# Substitutions in an antibody Fv against replication factor A protein 3

The target is replication factor A protein 3 from Rhizopus.

Target sequence: MTDIPSGKLVLLRDLHKCRKGDTVRITGIWEVQEGFTGILSYEGIEVEVRMDYQADISLNGHLVQCIGEILEEPTFGILRINGRILRNVDMLDMELYEKVTDLVNKTLNQ

Starting Fv, numbered sequentially along each of its heavy and light chains: VH: EVQLVESGGGLVQPGGSLRLSCAASGFTVGNRLIHWVRQSPGKGLEWVARIEVRIRLTRYADSVKGRFTISADTSKNTAYLQMNSLRAEDTAIYYCSRHLRRSYGGFDYWGQGTLVTVSS VL: DIQMTQSPILLSASVGDRVTITCRASQDVYFALAWYQQRTNGSPRLLIYSASKLQSGVPSRFSGSRSGTDFTLTISSLQPEDIADYYCQQLQGTPWTFGAGTKVEIK

Modelled complex:
């Protein structure tokens, strides 16, 4: 487990390749839920994100990047993250972001 | 009640154009992932295109890329499929559908479809 | 592209029989697999999502399971209204490909 603030760059569809305890940087559309939680979604993949504080309500419905730690092994179809940082990234070009993410992961033999 | 209603199908000559509409009710398209799927005799179901409406991010099947354009108008709660340079193999019933908001979901609502026939 | 190989193409069974349809993915799709029912002149209807989760309003005689890249739709006791075509679909990534379908009929 690394203590790097940036976290590993991972598309939601590839979270199953990560392990419990990995720090990841993920991006999707944020929807606020109860109990300091939210759902981050992209291309039909949903991730439950639990924060230690109430997330900024203005993030609801926006493109958000989350840095957090994987809480449970992703192989069971339930994806849960302990979120540390949430950031509005509405200006992000998701098509380019996906291509860059895939290229970086191929270069690192992931 | 969630509904999707396709319209705009019809008979068109090869090389022609057609615009399909998918009117949604019972939910807001702006918060969803909307798809077009077609079905032809002998080929079965074939995914065509989708749009993440909030961020206007689109994807297309290789067979239609460069010829078809998916879009949405949130003020009308409607998605569209602009089909250009139509070919005989584009003949199919075209459905619009909504992506289920669940981990590893499917398409939970489908319209009744609209027939597109490309023939001389 | 991820191919979905569905079998059998045609399945004839009697009312009350246990029916099994299989679908194999050409690469790992994890739990990103849905099953659909399509009756004659109807639209596809979602039965199973996430490989094994039953969609709301679908009878409990339908179930889904996963073993690696092999997926199974089971109808525990076939009913006359289950006459339909059945399709699997992978949702791991674009293009979200469908199986070729299985026609289920009562003999």
């Amino acid at each position: 487990m690394t203590d790097i603030p940036s976290g590993k760059l991972v598309l939601l569809r590839d979270l199953h390749k990560c392990r419990k305890g990995d720090t990841v940087r993920i991006t999707g559309i944020w929807e606020v839920q109860e109990g300091f939680t939210g759902i981050l979604s992209y291309e039909g993949i949903e991730v439950e994100v639990r924060m230690d504080y109430q997330a900024d309500i203005s993030l609801n419905g926006h493109l958000v990047q989350c840095i957090g730690e994987i809480l449970e092994e992703p192989t069971f179809g339930i994806l849960r993250i302990n979120g540390r940082i949430l950031r509005n990234v509405d200006m992000l070009d998701m098509e380019l972001y996906e291509k860059v993410t895939d290229l970086v992961n191929k270069t690192l033999n992931q | 009640e969630v509904q999707l209603v396709e319209s705009g199908g019809g008979l068109v000559q090869p090389g022609g154009s057609l615009r399909l509409s998918c009117a949604a009710s019972g939910f807001t398209v702006g918060n969803r992932l909307i798809h077009w799927v077609r079905q032809s005799p002998g080929k079965g179901l074939e995914w065509v295109a989708r749009i993440e409406v909030r961020i206007r991010l689109t994807r297309y099947a290789d067979s239609v890329k460069g010829r078809f354009t998916i879009s949405a108008d949130t003020s009308k709660n409607t998605a569209y499929l602009q089909m250009n340079s139509l070919r005989a193999e584009d003949t199919a019933i075209y459905y619009c559908s909504r992506h289920l908001r669940r981990s590893y979901g499917g398409f939970d609502y489908w319209g009744q479809g609209t027939l597109v026939t490309v023939s001389s | 592209d991820i191919q979905m190989t569905q079998s059998p193409i045609l399945l004839s069974a009697s009312v009350g029989d246990r029916v099994t349809i299989t679908c194999r993915a050409s690469q790992d799709v994890y739990f990103a697999l849905a099953w659909y029912q399509q009756r004659t002149n109807g639209s596809p209807r979602l039965l199973i999502y996430s490989a094994s989760k039953l969609q709301s309003g679908v009878p409990s005689r339908f179930s889904g399971s996963r073993s690696g890249t092999d997926f199974t739709l089971t109808i525990s006791s076939l009913q006359p209204e289950d006459i339909a075509d059945y399709y699997c679909q992978q949702l791991q990534g674009t293009p979200w490909t469908f199986g070729a379908g299985t026609k289920v009929e009562i003999k």

All structures and effects on binding described here are computed predictions, not measurements.

## Heavy L33G

Heavy L33, in CDR-H1, rests against target E43. What happens when glycine takes its place?

The variant ranks lower, so the starting Fv remains the working design. No reliable binding pose emerges. Glycine has no side chain to lay against E43, and its flexibility may also loosen the loop.

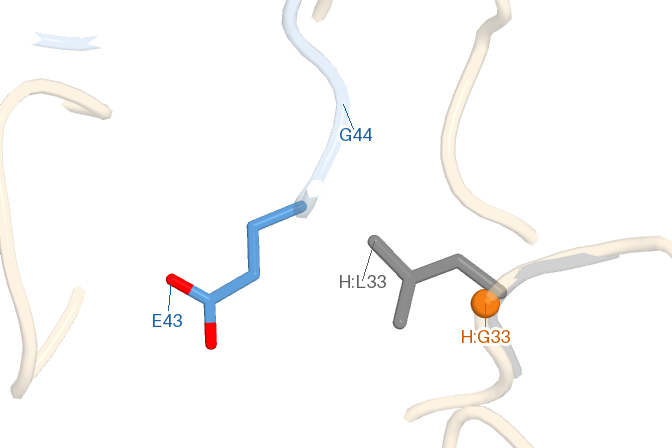
Heavy L33G, with the old side chain in gray, the new residue in orange, and target E43 and G44 in blue. In every panel, a dashed line is a polar contact in that particular model; a bond that most other predictions lack is treated as absent in the text.

## Heavy H99T and heavy R101K

In CDR-H3, heavy H99 touches target G44, while heavy R101 forms salt bridges with target E31 and E46. How do threonine and lysine compare?

Their predicted effect is negative, and the new contacts are uncertain. Lysine keeps the charge but may span the glutamates less well than arginine's broad tip, and threonine may fall short of G44. Either could be responsible.

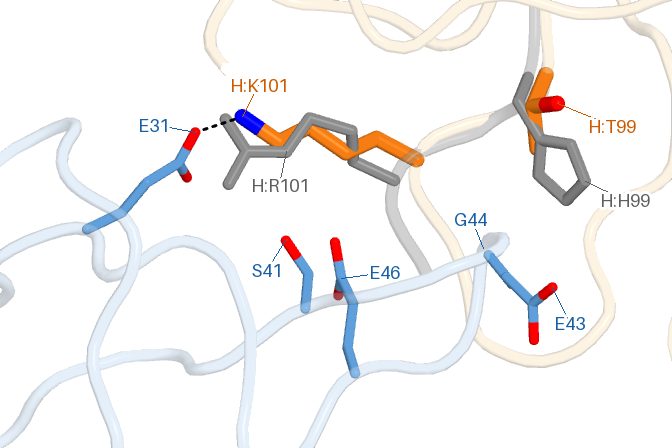
Heavy H99T and R101K near target E31, G44 and E46.

## Heavy R59Q and heavy Y104W

Heavy R59, in CDR-H2, pairs its charge with target E43 and E98. Heavy Y104, in CDR-H3, lies against target I45 and G77. What follows from changing them to glutamine and tryptophan?

This variant is expected to be a weaker binder, and its placement is unclear. Neutral glutamine cannot form salt bridges, and tryptophan may crowd the tyrosine's site, but their effects cannot be separated.

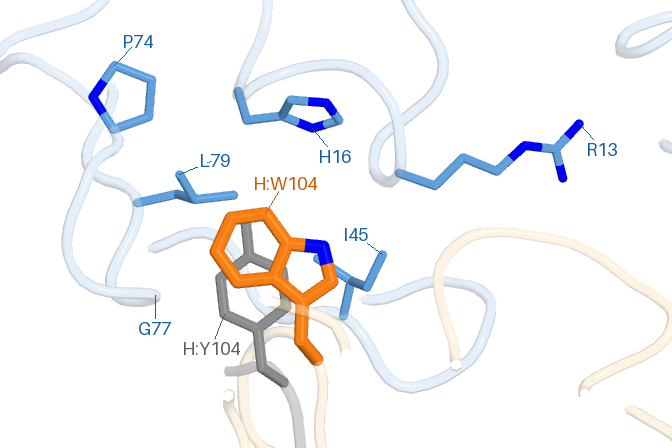
Heavy Y104W with target H16, I45, G77 and L79.

## Light Y30D

Light Y30, in CDR-L1, leans on target H16 and hydrogen-bonds to it. How does aspartate fare here?

It ranks lower, with no dependable fit to the target. Aspartate can pair with histidine in principle, but it probably cannot replace the broad surface of a ring.

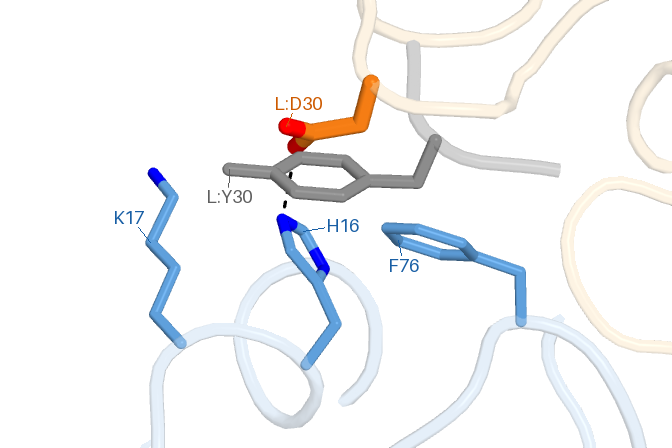
Light Y30D near target H16, K17 and F76.

## Light Y30T

Threonine, like tyrosine, carries a hydroxyl group. What does it do in place of light Y30, beside target H16?

The predicted effect is negative, and the pose is too uncertain to read. Threonine is short and branches close to the backbone, so it likely covers little of H16.

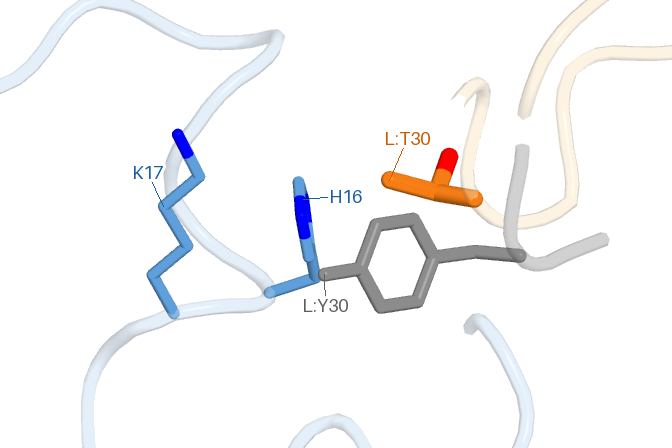
Light Y30T beside target H16 and K17.

## Heavy L33H and heavy R59K

Heavy L33 touches target E43, and heavy R59 makes salt bridges to both E43 and target E98. What if they become histidine and lysine?

A weaker binder is expected, with no settled position on the target. Histidine is more polar and rigid than leucine, while lysine offers fewer hydrogen-bonding directions than arginine. One or both may disturb the fit around E43.

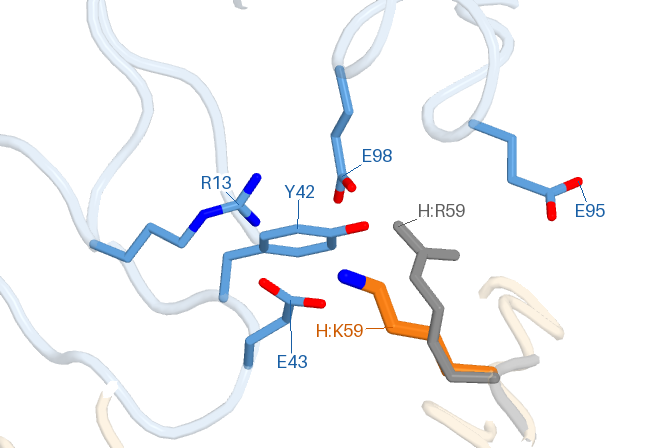
Heavy R59K, laid onto the earlier design's pose, with target Y42, E43, E95 and E98.

## Light Y30Q

Glutamine offers a flexible chain ending in an amide. How does it serve at light 30, where tyrosine meets target H16?

The variant ranks lower, and its contacts cannot be assigned with confidence. Aspartate, threonine and glutamine can all form hydrogen bonds, which suggests that the missing feature is the aromatic ring.

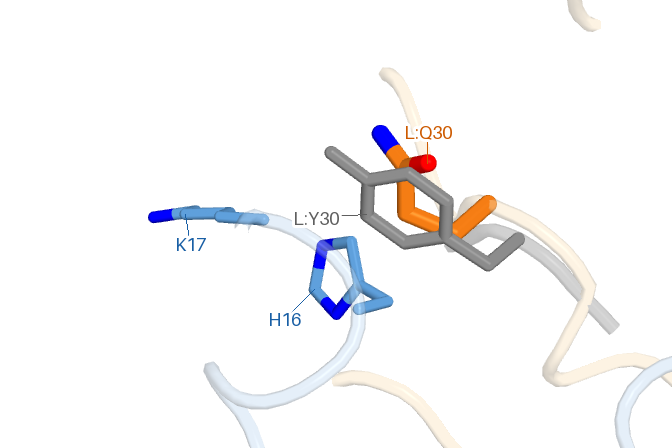
Light Y30Q with target H16 and K17.

## Heavy L100R

Heavy L100, in CDR-H3, only grazes target G44. What comes of putting a positively charged arginine there?

The predicted effect is negative, and no clear pose is found. So faint a contact does not explain the result. The leucine may instead help shape the loop.

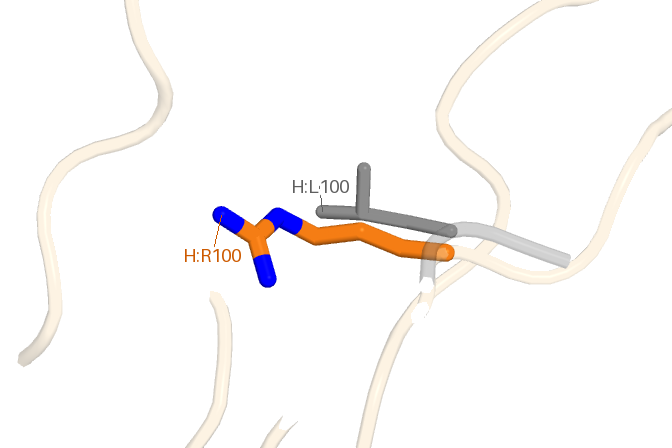
Heavy L100R, with no target residue close enough to be drawn.

## Light Q92F

Light Q92, in CDR-L3, hydrogen-bonds to target H16 and the backbone of target R13. How does phenylalanine compare?

It is expected to give a weaker binder, whose orientation remains in doubt. Phenylalanine brings bulk without polar groups, so it probably suits this hydrogen-bonding site poorly.

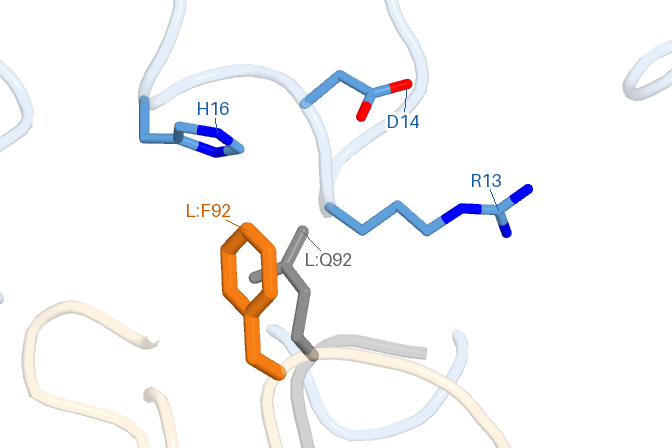
Light Q92F near target R13, D14 and H16.

## Heavy Y104Q

Heavy Y104 sits against target I45 and G77. What happens when it alone changes, this time to glutamine?

This variant ranks lower and yields no trustworthy contacts. An isoleucine and a glycine offer a surface suited to a flat ring, which a slender polar chain likely covers less well.

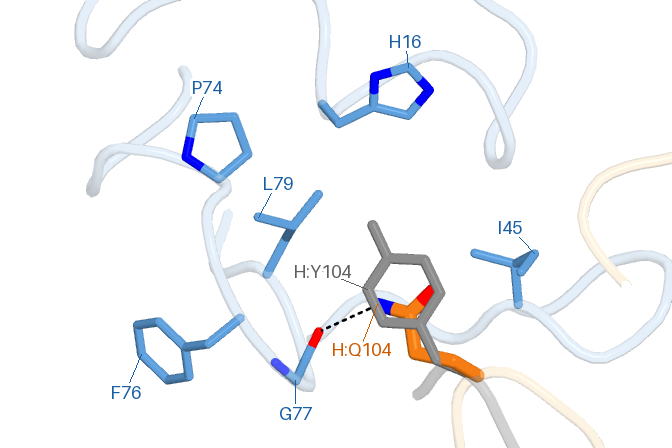
Heavy Y104Q with target I45, F76, G77 and L79.

## Heavy S103H and heavy Y104I

In CDR-H3, heavy S103 hydrogen-bonds to the backbone of target E46, next to where heavy Y104 meets target I45 and G77. What do histidine and isoleucine do here?

Together they have a negative predicted effect and leave the complex poorly defined. Histidine may be too large to approach the backbone as serine does. Isoleucine is hydrophobic but lacks the ring's reach, so it too may contribute.

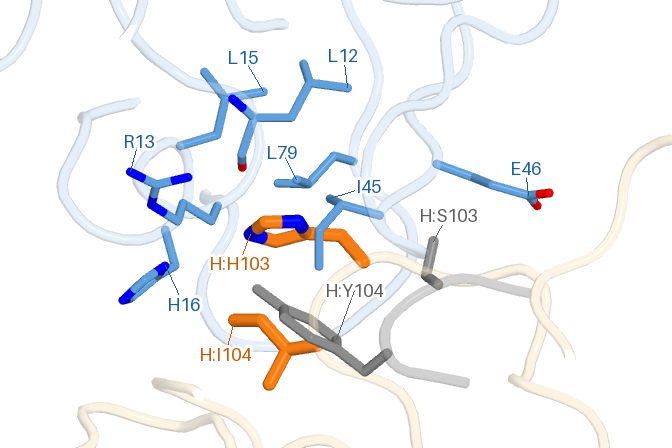
Heavy S103H and Y104I near target H16, I45, E46 and L79.

## Heavy R101L

Heavy R101 bridges target E31 and E46. How does the design respond to leucine at this position?

It is expected to be a weaker binder, and it cannot be placed reliably. The likely cost is the loss of the salt bridges, with a nonpolar group left facing the carboxylates.

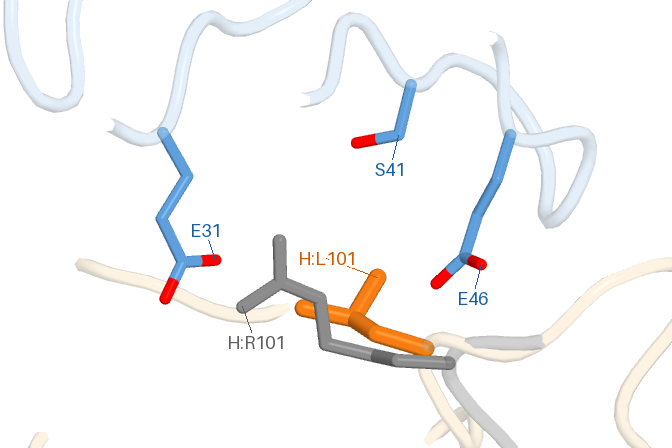
Heavy R101L with target E31, S41 and E46.

## Heavy T58Q and heavy S103I

Heavy T58, in CDR-H2, just brushes target E95, while heavy S103 bonds to the backbone of target E46. What results from glutamine and isoleucine, respectively?

The pair ranks lower, without a well-defined pose. Isoleucine is bulkier than serine and has no hydroxyl, a plausible cause, although a cost from heavy T58Q cannot be excluded.

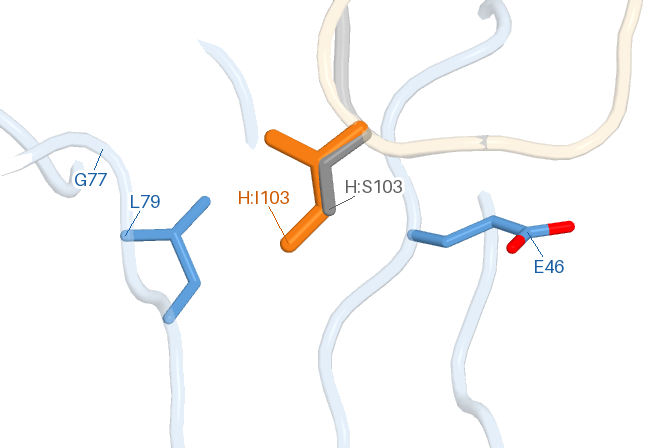
Heavy S103I beside target E46, G77 and L79.

## Heavy R101Y and light F31D

Heavy R101 pairs with target E31 and E46, and light F31, in CDR-L1, rests on target T75 and F76. What if the first becomes tyrosine and the second aspartate?

The predicted effect is negative, and the interface is unresolved. One substitution removes a positive charge facing acids, while the other trades a hydrophobic ring for a carboxylate. Both could plausibly hurt.

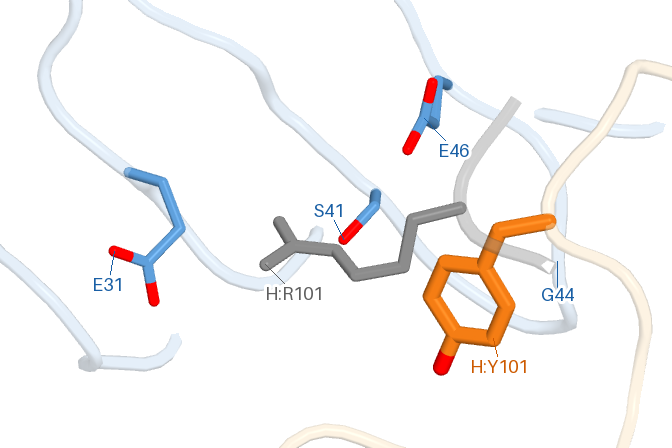
Heavy R101Y near target E31, G44 and E46.

## Heavy R101H

Histidine can donate hydrogen bonds and sometimes carries a charge. How does it fare in place of heavy R101, opposite target E31 and E46?

The variant ranks lower, with no firm picture of its contacts. Histidine is shorter than arginine and mostly uncharged at neutral pH. The variants at this position suggest that arginine's charge, reach and shape matter together.

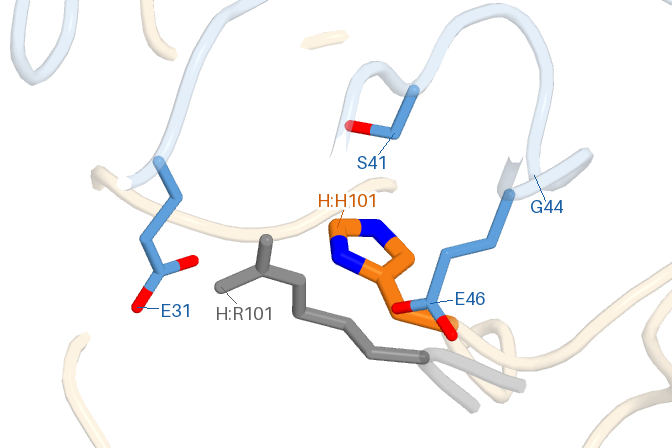
Heavy R101H with target E31, S41 and E46.

## Light F31Y

Light F31 lies against target T75 and F76. What does adding a hydroxyl to its ring, making tyrosine, do?

The variant ranks far higher and becomes the working design. Light Y31 itself keeps no consistent contact with the target, while heavy E52, in CDR-H2, now touches target I29. These contacts do not explain so large a gain. The hydroxyl may alter how the loop sits and thereby how the whole Fv meets the target.

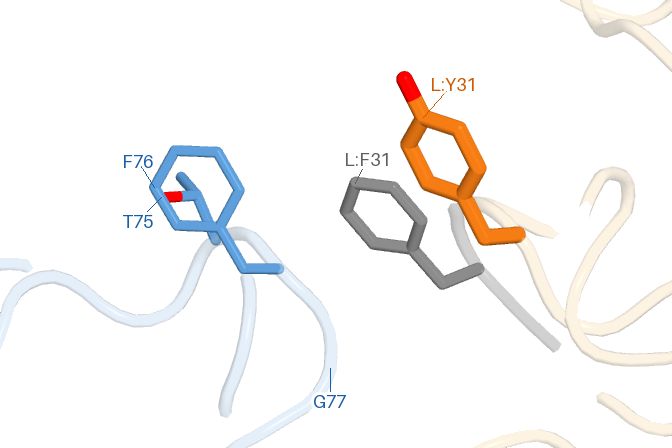
Light F31Y near target T75, F76 and G77.

## Heavy R50Y and light Y30F

In the working design, which now carries light Y31, heavy R50 of CDR-H2 lies against target E43, forms a salt bridge with it and hydrogen-bonds to target Y42. Light Y30 touches target H16 and hydrogen-bonds to the backbone of target P74. What happens with tyrosine at heavy 50 and phenylalanine at light 30?

The result is expected to be a stronger binder, and both substitutions join the working design. Heavy Y50 still lies against E43, now with a hydrogen bond in place of the salt bridge. Light F30 gives up the bond to P74 and rests on target H16 and G77.

Elsewhere, heavy I55 gains contact with target L63, and heavy S103 settles against target E46 and bonds to its backbone. Heavy E52 loses its contact with target Y42 and its bond to the E43 backbone, and heavy R54 leaves target G61.

The salt bridge may be dispensable because heavy R59 also pairs with E43, and light 30 appears to need its ring more than its hydroxyl. Neither substitution is tested alone, so the gain belongs to the pair.

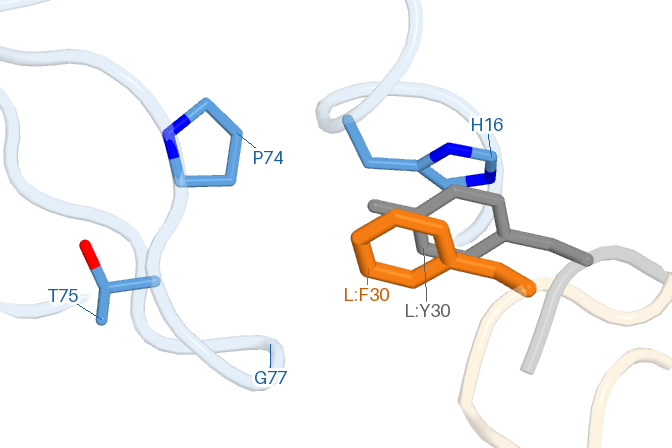
Light Y30F with target H16, P74, T75 and G77.

## Light F30L

Light F30 now spans target H16 and G77. How does leucine, another hydrophobic residue, compare?

It ranks lower, so the working design keeps phenylalanine. Light L30 touches H16 but no longer reaches G77. Heavy Y104 also loses G77, and heavy S103 stops resting against target E46, although heavy Y104 and light S50 both gain contact with target F76. Hydrophobicity alone seems insufficient, and a flat ring probably fills this space better.

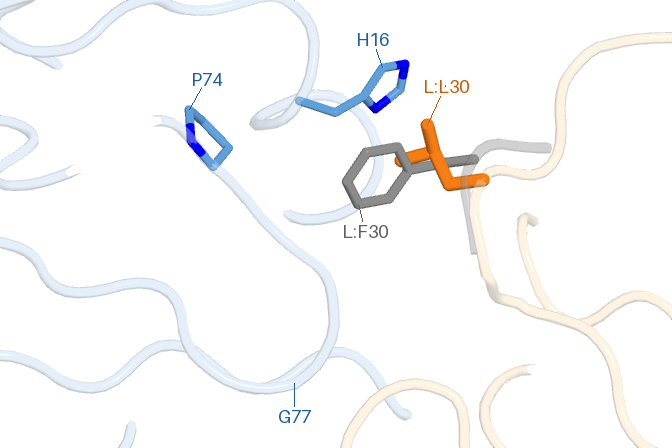
Light F30L beside target H16, P74 and G77.

## The final design

The best design overall carries light F31Y, heavy R50Y and light Y30F. It ranks far higher than the starting Fv, and its interface is predicted with moderate confidence.

Final sequence: VH: EVQLVESGGGLVQPGGSLRLSCAASGFTVGNRLIHWVRQSPGKGLEWVAYIEVRIRLTRYADSVKGRFTISADTSKNTAYLQMNSLRAEDTAIYYCSRHLRRSYGGFDYWGQGTLVTVSS VL: DIQMTQSPILLSASVGDRVTITCRASQDVFYALAWYQQRTNGSPRLLIYSASKLQSGVPSRFSGSRSGTDFTLTISSLQPEDIADYYCQQLQGTPWTFGAGTKVEIK

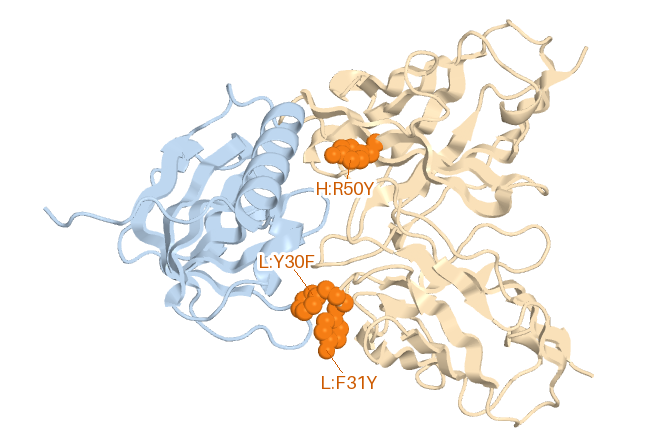
The final complex, with the target pale blue, the binder pale orange, and the side chains from heavy R50Y, light Y30F and light F31Y as orange spheres.

## What this target wants from a binder

The predictions favor arginines facing the target's glutamates: heavy R101 with E31 and E46, and heavy R59 with E43, E95 and E98. The case is firmer for R101, since R59 is only changed alongside other residues. Target E43 is also enclosed by heavy L33, heavy Y50 and light W96, with the neutral tyrosine supplying a hydrogen bond.

They also favor aromatic rings: heavy Y104 on target I45 and G77, light F30 on target H16 and G77, and light Y31, which touches target F76 in the final model. Tyrosine at light 31 gives the only gain traceable to a single substitution, though its cause is unclear.

Modest polar side chains appear to suit the target's exposed backbone, with heavy S103 at E46 and light Q92 at R13. Heavy I55 and L57 add hydrophobic contact with target I29, L63 and Y42, but their importance is untested.

The predictions argue against removing the rings at light 30 or heavy 104, replacing heavy R101, stripping heavy 33 to glycine, or placing phenylalanine at light 92. Bulk at heavy 103 is suspect, though seen only in paired substitutions. Even against this acidic surface, added positive charge is not automatically favored, as heavy L100R shows.